The starting design is an antibody Fv set against a bacterial transcriptional regulator of the XRE family. All structures and binding outcomes here are computed, not measured.

Target sequence: MGLDMSSFGGAVASARKDKGMSQKELAAKIVKEDGQPITPQYLNDIEHDRRSPSSDHMIRQFIKVLEIKEEGVLYGLSGVLPEQDQKLVRRATPEKVDAAYVAFRKALKE

Starting design: VH: QVQLVQSGAEVKKPGASVKVSCKASGYTFTDLNIHWVRQAPGQGLEWMGYINIRRRKTKYNEKFKGKATMTSDTSASTAYMELSSLRSDDTAVYYCARDAEGSTALDYWGQGTTVTVSS VL: DIVMTQSPSTLSASVGDRVTITCKASQSVEDDLAWYQQKPGKAPKLLISDTSKLQSGVPSRFSGSGSGTEFTLTISSLQPDDFATYFCQQSLSVTWTFGQGTKLEIK

Predicted starting complex, target first:
């Protein structure tokens, strides 16, 4: 079974179902930086694209718990850069960032 | 250090429109939805809806469909709510508030914007 | 819409009292219930989410309990700073609704 590539929420929902997990079970395993889990209703909203994943930390946990191999696609669907890439963007010149996006776009077209 | 700062009080005549702003700081603006809540004088709180900033999608309480329009400007980290065809019963304090991460509640609120509609 | 009904509408109490405010939902909201405190002229402040999860920085004298259709906010030993209006709010449905509020006054 492949991931549902239509949205971040669709990918999470399909991966969760493939592992035979309820939303309650998954929500209990996705933990905020303060150690508290997200709620099942918050997860339901994410899966229906009503809420976006709030951070790199949350996305990494979805990847880990659901054993998602397609990490780049999941970040792309989320609209969030991995934290390490965010740091690179902040340190780089505008010209270097623009060139990186051109290269990224070129690679995907090939 | 999360902060939501709203635009100042407005006095309007019936039939006019008003656009209230809500500038966010202390977090990544696109990470969490912004909600709008009104409170008429001496009354309780009434949820108006939200905007998903990253997806640029809105959900309105049915009561405010056609009255309220919620938008955002990510380059300015600012959410907006426009009220159209103002009537005297639109007189209220309007709050913006941020989704809490991981739960379905509003953890940070703007200071409120008083909109007074009178002839 | 899910109607949230608080009781009492007004509550008079003294510093040191144990105070309980009740919120009843017109249908089950499971555990998707939050409590807010609002002082005159100020924005609401989140106290409790998910029925019983205390927000960071909120004193431990505040607690929440319940499930389904009946919920309580308890202040174990009332302090001067606690005189305010309290609102419950459900988030189970797509359309969120608040209770009408409970004003907690000094006796």
């Amino acid at each position: 079974m492949g991931l549902d590539m239509s949205s971040f929420g669709g990918a999470v929902a399909s991966a969760r179902k493939d592992k035979g997990m309820s939303q309650k079970e998954l929500a209990a395993k996705i933990v905020k930086e303060d150690g508290q889990p997200i709620t099942p209703q918050y997860l339901n909203d994410i899966e229906h694209d009503r809420r976006s994943p709030s951070s790199d930390h949350m996305i990494r946990q979805f990847i880990k718990v659901l054993e998602i191999k397609e990490e780049g696609v999941l970040y792309g669907l989320s609209g969030v850069l991995p934290e390490q890439d965010q740091k690179l963007v902040r340190r780089a010149t505008p010209e270097k960032v623009d060139a990186a996006y051109v290269a990224f776009r070129k690679a995907l077209k090939e | 250090q999360v902060q939501l700062v709203q635009s100042g009080a407005e006095v309007k005549k019936p039939g006019a429109s008003v656009k209230v702003s809500c500038k966010a700081s202390g977090y990544t603006f696109t990470d969490l939805n912004i909600h709008w809540v009104r409170q008429a004088p001496g009354q309780g709180l009434e949820w108006m809806g939200y905007i998903n900033i990253r997806r640029r999608k809105t959900k309105y309480n049915e009561k405010f469909k056609g009255k309220a329009t919620m938008t955002s400007d990510t380059s300015a980290s600012t959410a907006y709510m426009e009220l159209s065809s103002l009537r005297s019963d639109d007189t209220a304090v309007y709050y913006c508030a941020r989704d809490a991460e991981g739960s379905t509640a509003l953890d940070y609120w703007g200071q409120g914007t008083t909109v007074t509609v009178s002839s | 819409d899910i109607v949230m009904t608080q009781s009492p509408s007004t509550l008079s109490a003294s510093v040191g009292d144990r105070v309980t405010i009740t919120c009843k939902a017109s249908q089950s909201v499971e555990d998707d219930l939050a409590w807010y405190q609002q002082k005159p002229g100020k924005a609401p402040k989140l106290l409790i989410s998910d029925t019983s999860k205390l927000q960071s920085g909120v004193p431990s004298r505040f607690s929440g309990s319940g499930s389904g259709t009946e919920f309580t906010l308890t202040i174990s030993s009332l302090q001067p700073d606690d005189f305010a209006t309290y609102f419950c709010q459900q988030s189970l449905s797509v359309t969120w609704t608040f209770g009408q509020g409970t004003k907690l006054e000094i006796k």

Numbering is sequential along each chain. Heavy-chain CDRs H1 and H2 lie along target loop D49–S54, with H2 also reaching target S78 and G79. H3 meets target K32, T39, Y42, R51, S54 and M58, while the light chain touches target P37, T39 and Q41. Each round alters the baseline, the best design so far.

## Round 1

Heavy-chain D31 rests against target S54, and light-chain D32 against target Q41. What do heavy-chain D31→N and light-chain D32→N do to affinity?

Result: They raise predicted affinity, and both enter the baseline. The asparagines keep the old contacts, heavy-chain N31 adds a hydrogen bond to the target S54 backbone, and light-chain V94 now meets target R50. The extra bond or the reduced negative charge may help.

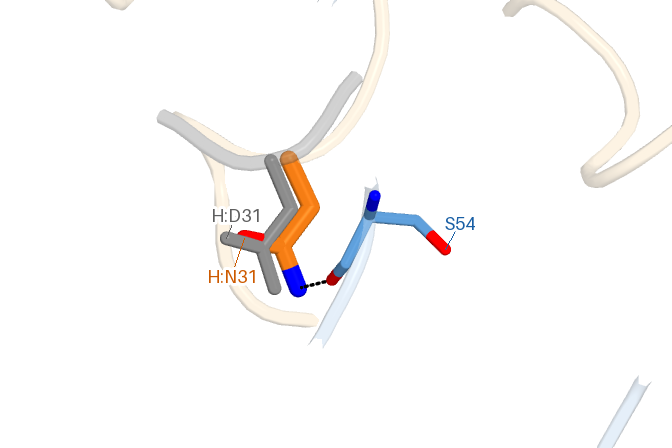
Heavy-chain D31→N, with the old side chain gray, the new one orange and target S54 blue. The close-ups each come from a single predicted structure, whose polar contacts are dashed; the text goes by what most predictions agree on, which may be fewer bonds.

## Round 2

Heavy-chain R55 lies against target D49, and heavy-chain S103 grazes target T39 and Y42. Does binding get better or worse with R55→K and S103→N?

Result: Most likely neither, by prediction, so the baseline stays. K55 forms a salt bridge with target D49 to no evident benefit, and N103 makes only glancing contacts.

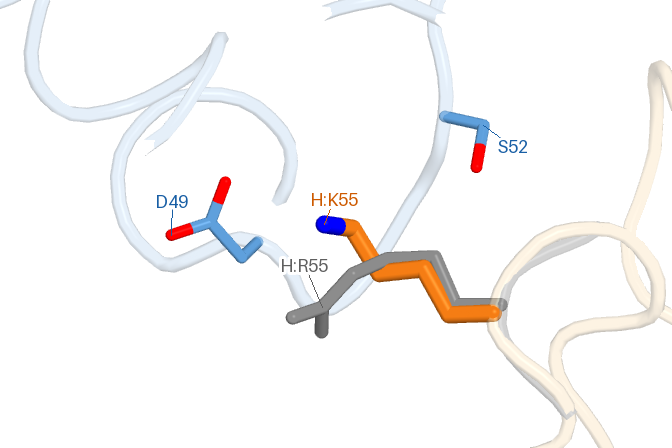
Heavy-chain R55→K beside target D49 and S52.

## Round 3

Heavy-chain S103 skims target T39 and Y42, light-chain V94 touches target R50, and light-chain W96 brushes target R51. Do S103→N, V94→T and W96→Y affect binding?

Result: They don't appear to in the model, and none is kept. Y96 hydrogen-bonds to target R51, T94 keeps the valine's contact, and N103 remains peripheral. A new hydrogen bond may only repay the cost of displacing water.

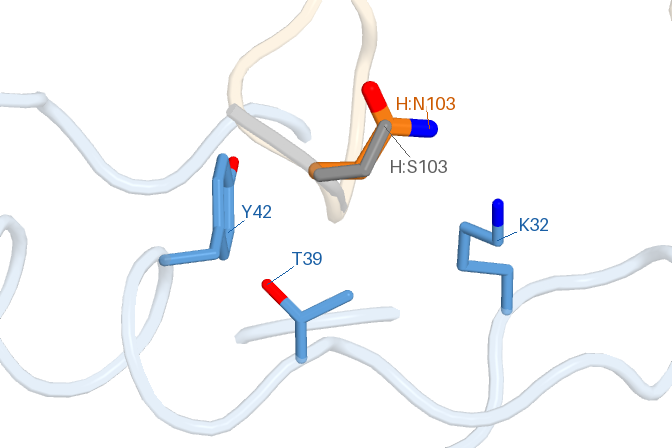
Heavy-chain S103→N near target K32, T39 and Y42.

## Round 4

Heavy-chain N31 hydrogen-bonds to the target S54 backbone, and light-chain N32 sits against target Q41. Do N31→S and N32→E push affinity up or down?

Result: Down, as computed. Both positions keep their packing, but S31 lacks the hydrogen bond, perhaps because serine is too short. That loss or the restored light-chain negative charge may outweigh new H3 contacts with target M58 and Y42.

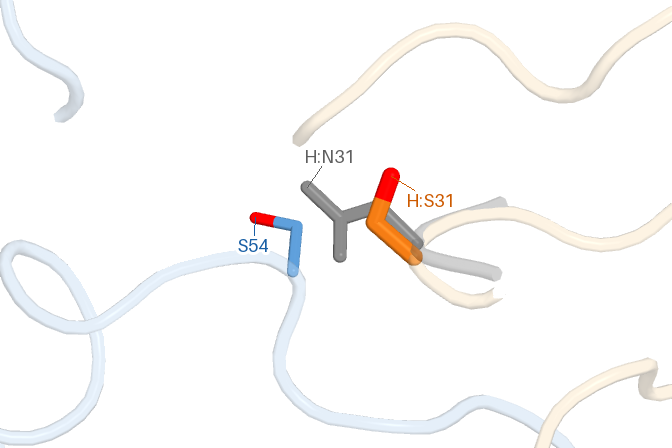
Heavy-chain N31→S beside target S54.

## Round 5

Heavy-chain N52 hydrogen-bonds to target R50 and S52, and heavy-chain R54 to the backbone of target P53 and S78. Light-chain V94 touches target R50. Is binding enhanced by N52→T, R54→M and V94→Y?

Result: No, predicted binding is greatly diminished, and no reliable pose emerges. Methionine cannot reproduce arginine's hydrogen bonds, a plausible cause, though the changes cannot be separated.

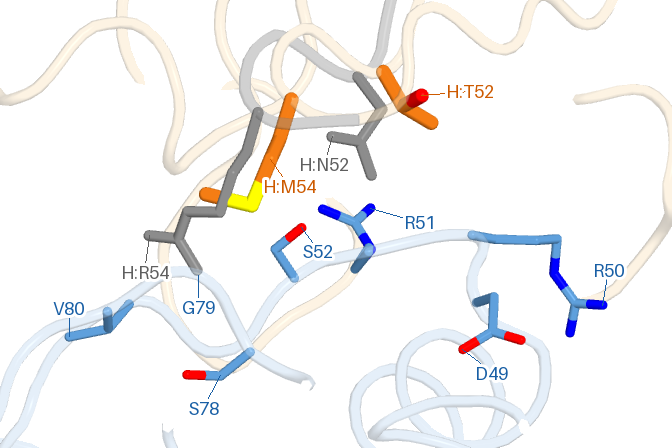
Heavy-chain R54→M and N52→T with target D49–S52 and S78–V80.

## Round 6

Heavy-chain L32 grazes target Y42 and S54. Heavy-chain G102 shares a backbone hydrogen bond with target T39, which light-chain D50 also touches. How does predicted affinity respond to L32→V, G102→R and D50→I?

Result: It falls sharply, and the antibody cannot be placed with confidence. Glycine may permit a close backbone approach that a long arginine obstructs.

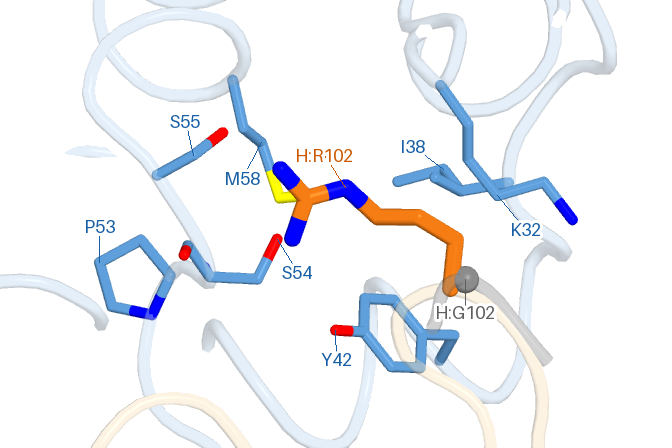
Heavy-chain G102→R, laid onto the baseline pose, near target K32, I38, Y42 and M58.

## Round 7

Heavy-chain T104 sits against target Q41 and Y42, while light-chain L92 and W96 brush target Q41 and R51, respectively. What do T104→Y, L92→Q and W96→Y do to affinity?

Result: They lower predicted affinity greatly, leaving no dependable pose. Since W96→Y is tolerated in round 3, suspicion falls on the others, particularly a bulky ring replacing compact T104.

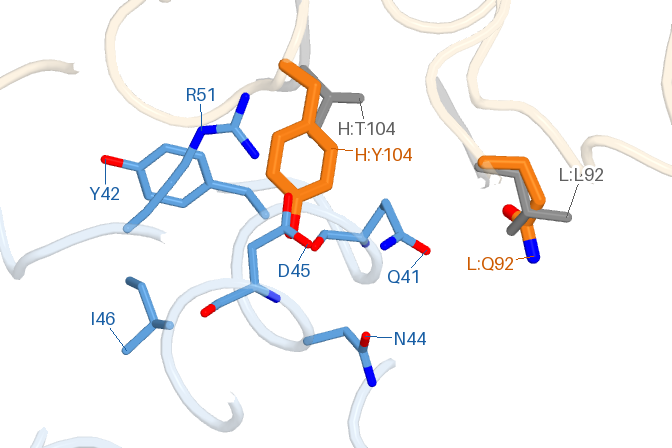
Heavy-chain T104→Y and light-chain L92→Q, laid onto the baseline pose, near target Q41, Y42 and D45.

## Round 8

Heavy-chain Y50 skims target R50, heavy-chain R54 bonds to the backbone of target P53 and S78, and light-chain D50 touches target T39. Is binding better or worse with Y50→Q, R54→H and D50→T?

Result: Much worse, the model predicts. H54 bonds to target S78 but not P53, and heavy-chain Q50 and light-chain T50 make only faint contacts. Heavy-chain N52 switches its backbone partner from target R50 to D49. Histidine's shorter reach may contribute to the loss.

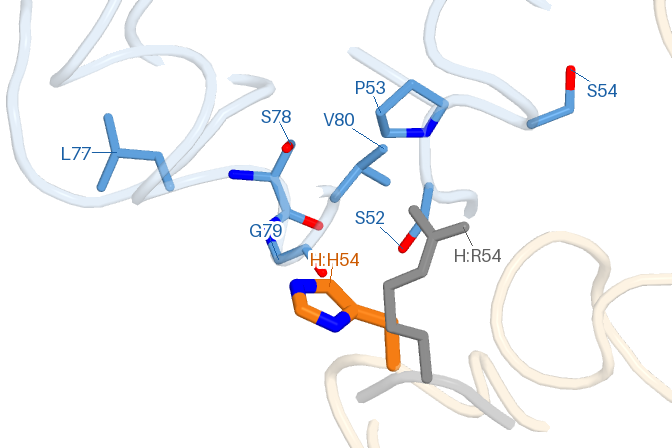
Heavy-chain R54→H with target S52, P53, S78 and G79.

## Round 9

Heavy-chain R54 bridges target P53 and S78, heavy-chain D99 forms a salt bridge with target R51, and light-chain V94 meets target R50. Do R54→S, D99→S and V94→I affect binding?

Result: They seem to: modelled binding weakens greatly, and the pose shifts. Heavy-chain S54 and S99 hydrogen-bond to target S52 and R51, respectively, while I94 has no lasting contact. Small, neutral serines probably replace neither arginine's reach nor aspartate's charge.

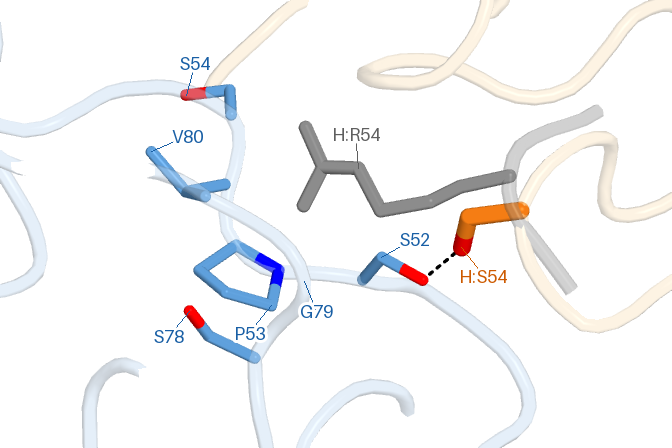
Heavy-chain R54→S with target S52, P53, S78 and G79.

## Round 10

Heavy-chain D99 pairs with target R51, heavy-chain E101 touches target K32 and bonds to target S54, and light-chain S91 grazes target Q41. Which way do D99→Q, E101→K and S91→G push affinity?

Result: Far down, by prediction, with no trustworthy pose. Removing two negative charges and adding a positive one probably suits this lysine- and arginine-bearing surface poorly.

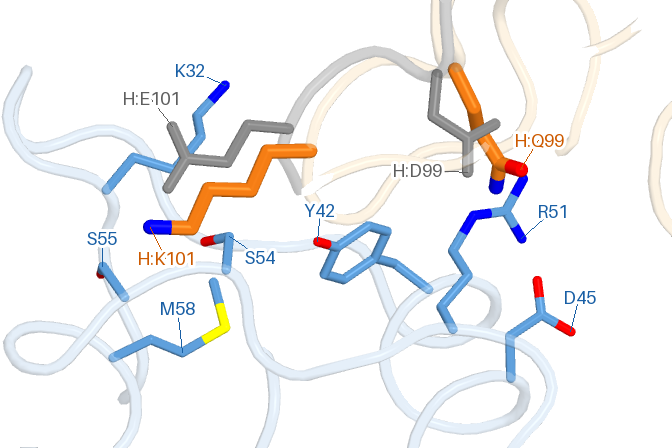
Heavy-chain E101→K and D99→Q, laid onto the baseline pose, near target K32, R51 and S54.

## Round 11

Heavy-chain N31 bonds to target S54, heavy-chain T104 contacts target Q41 and Y42, and light-chain S91 skims target Q41. Do N31→D, T104→V and S91→K enhance binding?

Result: No, computed binding is much diminished. D31 loses the hydrogen bond, V104 loses target Y42, and heavy-chain N52 loses its bond to target R50. K91 forms a salt bridge with target D45 but sits near positive target R50. Repulsion and lost contacts may outweigh that bridge and new H3 contacts with target R51 and M58.

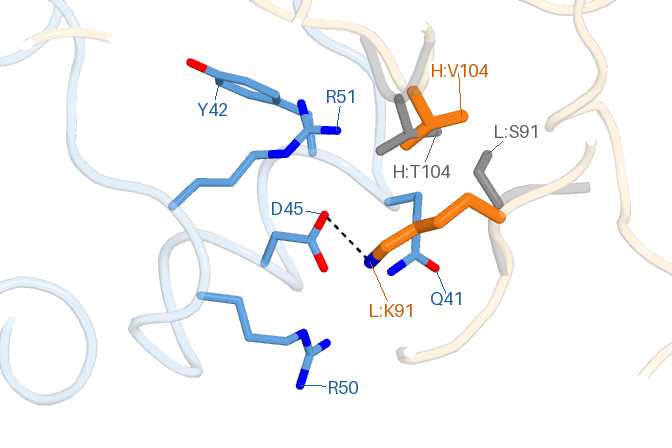
Heavy-chain T104→V and light-chain S91→K with target Q41, Y42, D45 and R50.

## Round 12

Heavy-chain N52 hydrogen-bonds to target R50 and S52. Heavy-chain L32 brushes target Y42 and S54, and heavy-chain S103 grazes target T39 and Y42. What happens to predicted affinity with L32→F, N52→I and S103→N?

Result: It rises, and all three join the baseline. F32 settles against target S54 and I52 against target R50, while heavy-chain N103 and A100 bond through their backbones to target R51. Heavy-chain E101 gains target M58, and heavy-chain R54 trades its target S52 and P53 contacts for a bond to target G79. Light-chain V94 leaves target R50. Better packing and the new bonds plausibly outweigh the losses, though no single change can be credited.

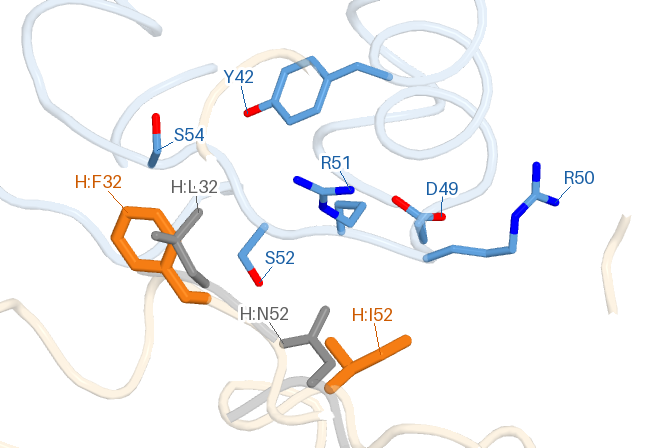
Heavy-chain N52→I and L32→F with target Y42, R50, R51 and S54.

## Round 13

Heavy-chain R55 rests on target D49 and bonds to its backbone, while light-chain V94 and W96 have no stable target contact. What do R55→K, V94→T and W96→Y do to affinity?

Result: They raise predicted affinity and are carried forward. K55 only grazes target D49, and T94 and Y96 make no lasting contact, so the contacts do not explain the gain. The same changes bring no benefit in rounds 2 and 3, suggesting that context matters.

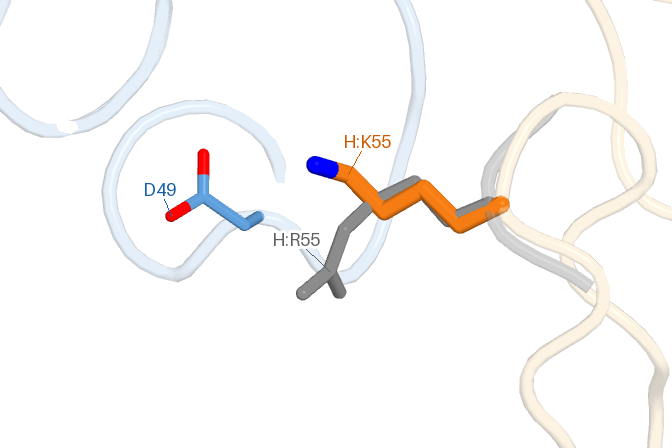
Heavy-chain R55→K beside target D49.

## Round 14

Heavy-chain R54 bonds to the backbone of target S78 and G79, and heavy-chain K55 skims target D49. Does binding get better or worse with R54→W and K55→N?

Result: Worse, according to the prediction. W54 lies against target D49 and S52 instead, and N55 bonds to the target D49 backbone. Heavy-chain E101 gains a bond to target S55 but leaves target K32. The new contacts probably fail to replace arginine's hydrogen bonds.

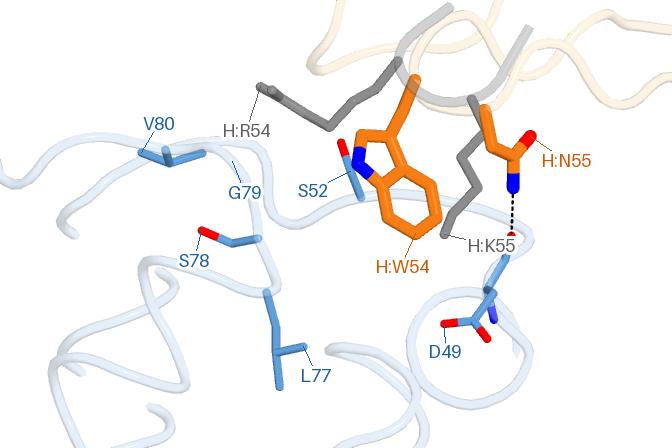
Heavy-chain R54→W and K55→N with target D49, S52, S78 and G79.

## Round 15

Heavy-chain F32 and T104 touch target S54 and Q41, respectively, and the heavy-chain A100 backbone bonds to target R51. Do F32→Y, A100→W and T104→L affect binding?

Result: They seem to: predicted binding weakens severely, and the pose is uncertain. Larger side chains may crowd H3 where its backbone approaches the target.

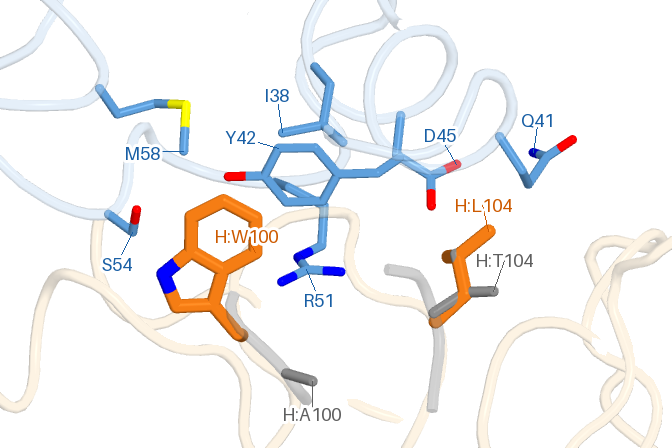
Heavy-chain T104→L and A100→W, laid onto the baseline pose, near target Q41, Y42 and R51.

## Round 16

Heavy-chain N31 and F32 contact target S54, and heavy-chain G102 bonds backbone to backbone with target T39. Do N31→F, F32→A and G102→M push affinity up or down?

Result: Steeply down in the model, without a credible pose. Phenylalanine cannot supply asparagine's hydrogen bond, alanine offers little packing, and methionine may crowd the glycine site. Any of these could contribute.

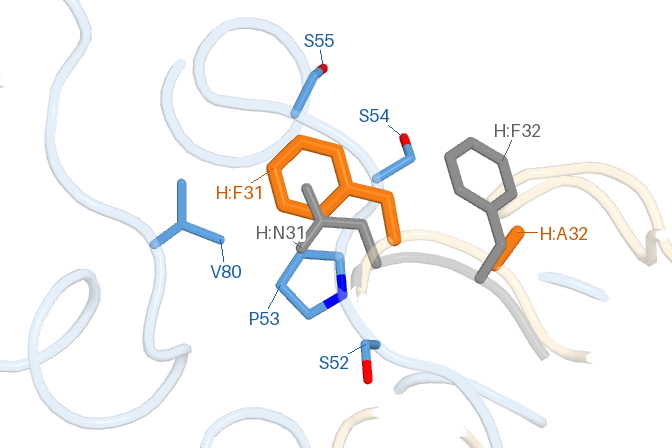
Heavy-chain N31→F and F32→A, laid onto the baseline pose, near target S52–S55 and V80.

## Round 17

Heavy-chain A100 and G102 bond through their backbones to target R51 and T39, respectively, and heavy-chain T104 touches target Q41. Is binding enhanced by A100→I, G102→L and T104→N?

Result: No, it is predicted to be greatly diminished, with no reliable placement. As in rounds 6, 15 and 16, enlarging small H3 residues may disrupt the loop's fit.

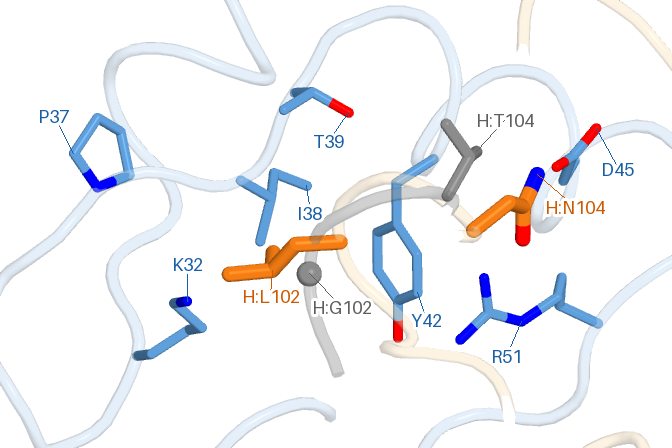
Heavy-chain G102→L and T104→N, laid onto the baseline pose, near target T39, Y42 and R51.

## What the predictions favor

The best design comes from round 13 and is predicted to bind far better than the start, with a confidently modelled interface. It carries heavy-chain D31→N, L32→F, N52→I, R55→K and S103→N, plus light-chain D32→N, V94→T and W96→Y.

Final design: VH: QVQLVQSGAEVKKPGASVKVSCKASGYTFTNFNIHWVRQAPGQGLEWMGYIIIRKRKTKYNEKFKGKATMTSDTSASTAYMELSSLRSDDTAVYYCARDAEGNTALDYWGQGTTVTVSS VL: DIVMTQSPSTLSASVGDRVTITCKASQSVEDNLAWYQQKPGKAPKLLISDTSKLQSGVPSRFSGSGSGTEFTLTISSLQPDDFATYFCQQSLSTTYTFGQGTKLEIK

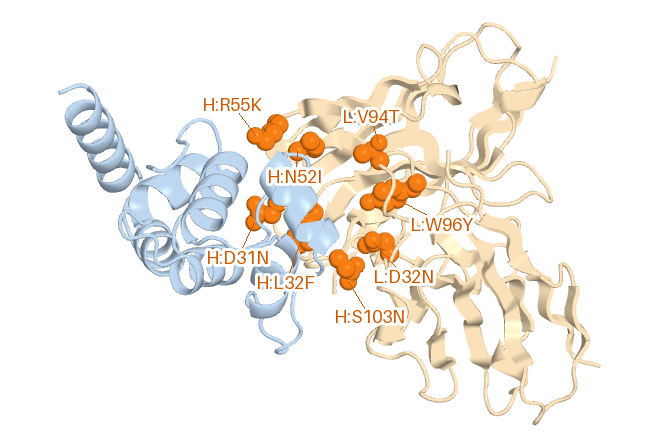
The final complex, with the target pale blue, the binder pale orange and side chains that differ from the start as orange spheres.

Because every round combines changes, preferences at single positions are inferences. The predictions favor heavy-chain R54 reaching the backbone around target S78 and G79, and acidic heavy-chain D99 and E101 facing target R51 and K32. Along target R50–S54, they favor hydrogen bonding from heavy-chain N31 and N33, with hydrophobic packing from heavy-chain F32 and I52.

H3 appears to need small heavy-chain A100 and G102, whose backbones join that of heavy-chain N103 in holding target R51 and T39, and compact heavy-chain T104 beside target Q41. Polar light-chain N32 and D50 add contacts with target Q41 and T39.

The predictions argue against replacing heavy-chain R54, removing the negative charges at heavy-chain 99 and 101, adding bulk at heavy-chain 100, 102 or 104, and placing a positive charge at light-chain 91, near target R50.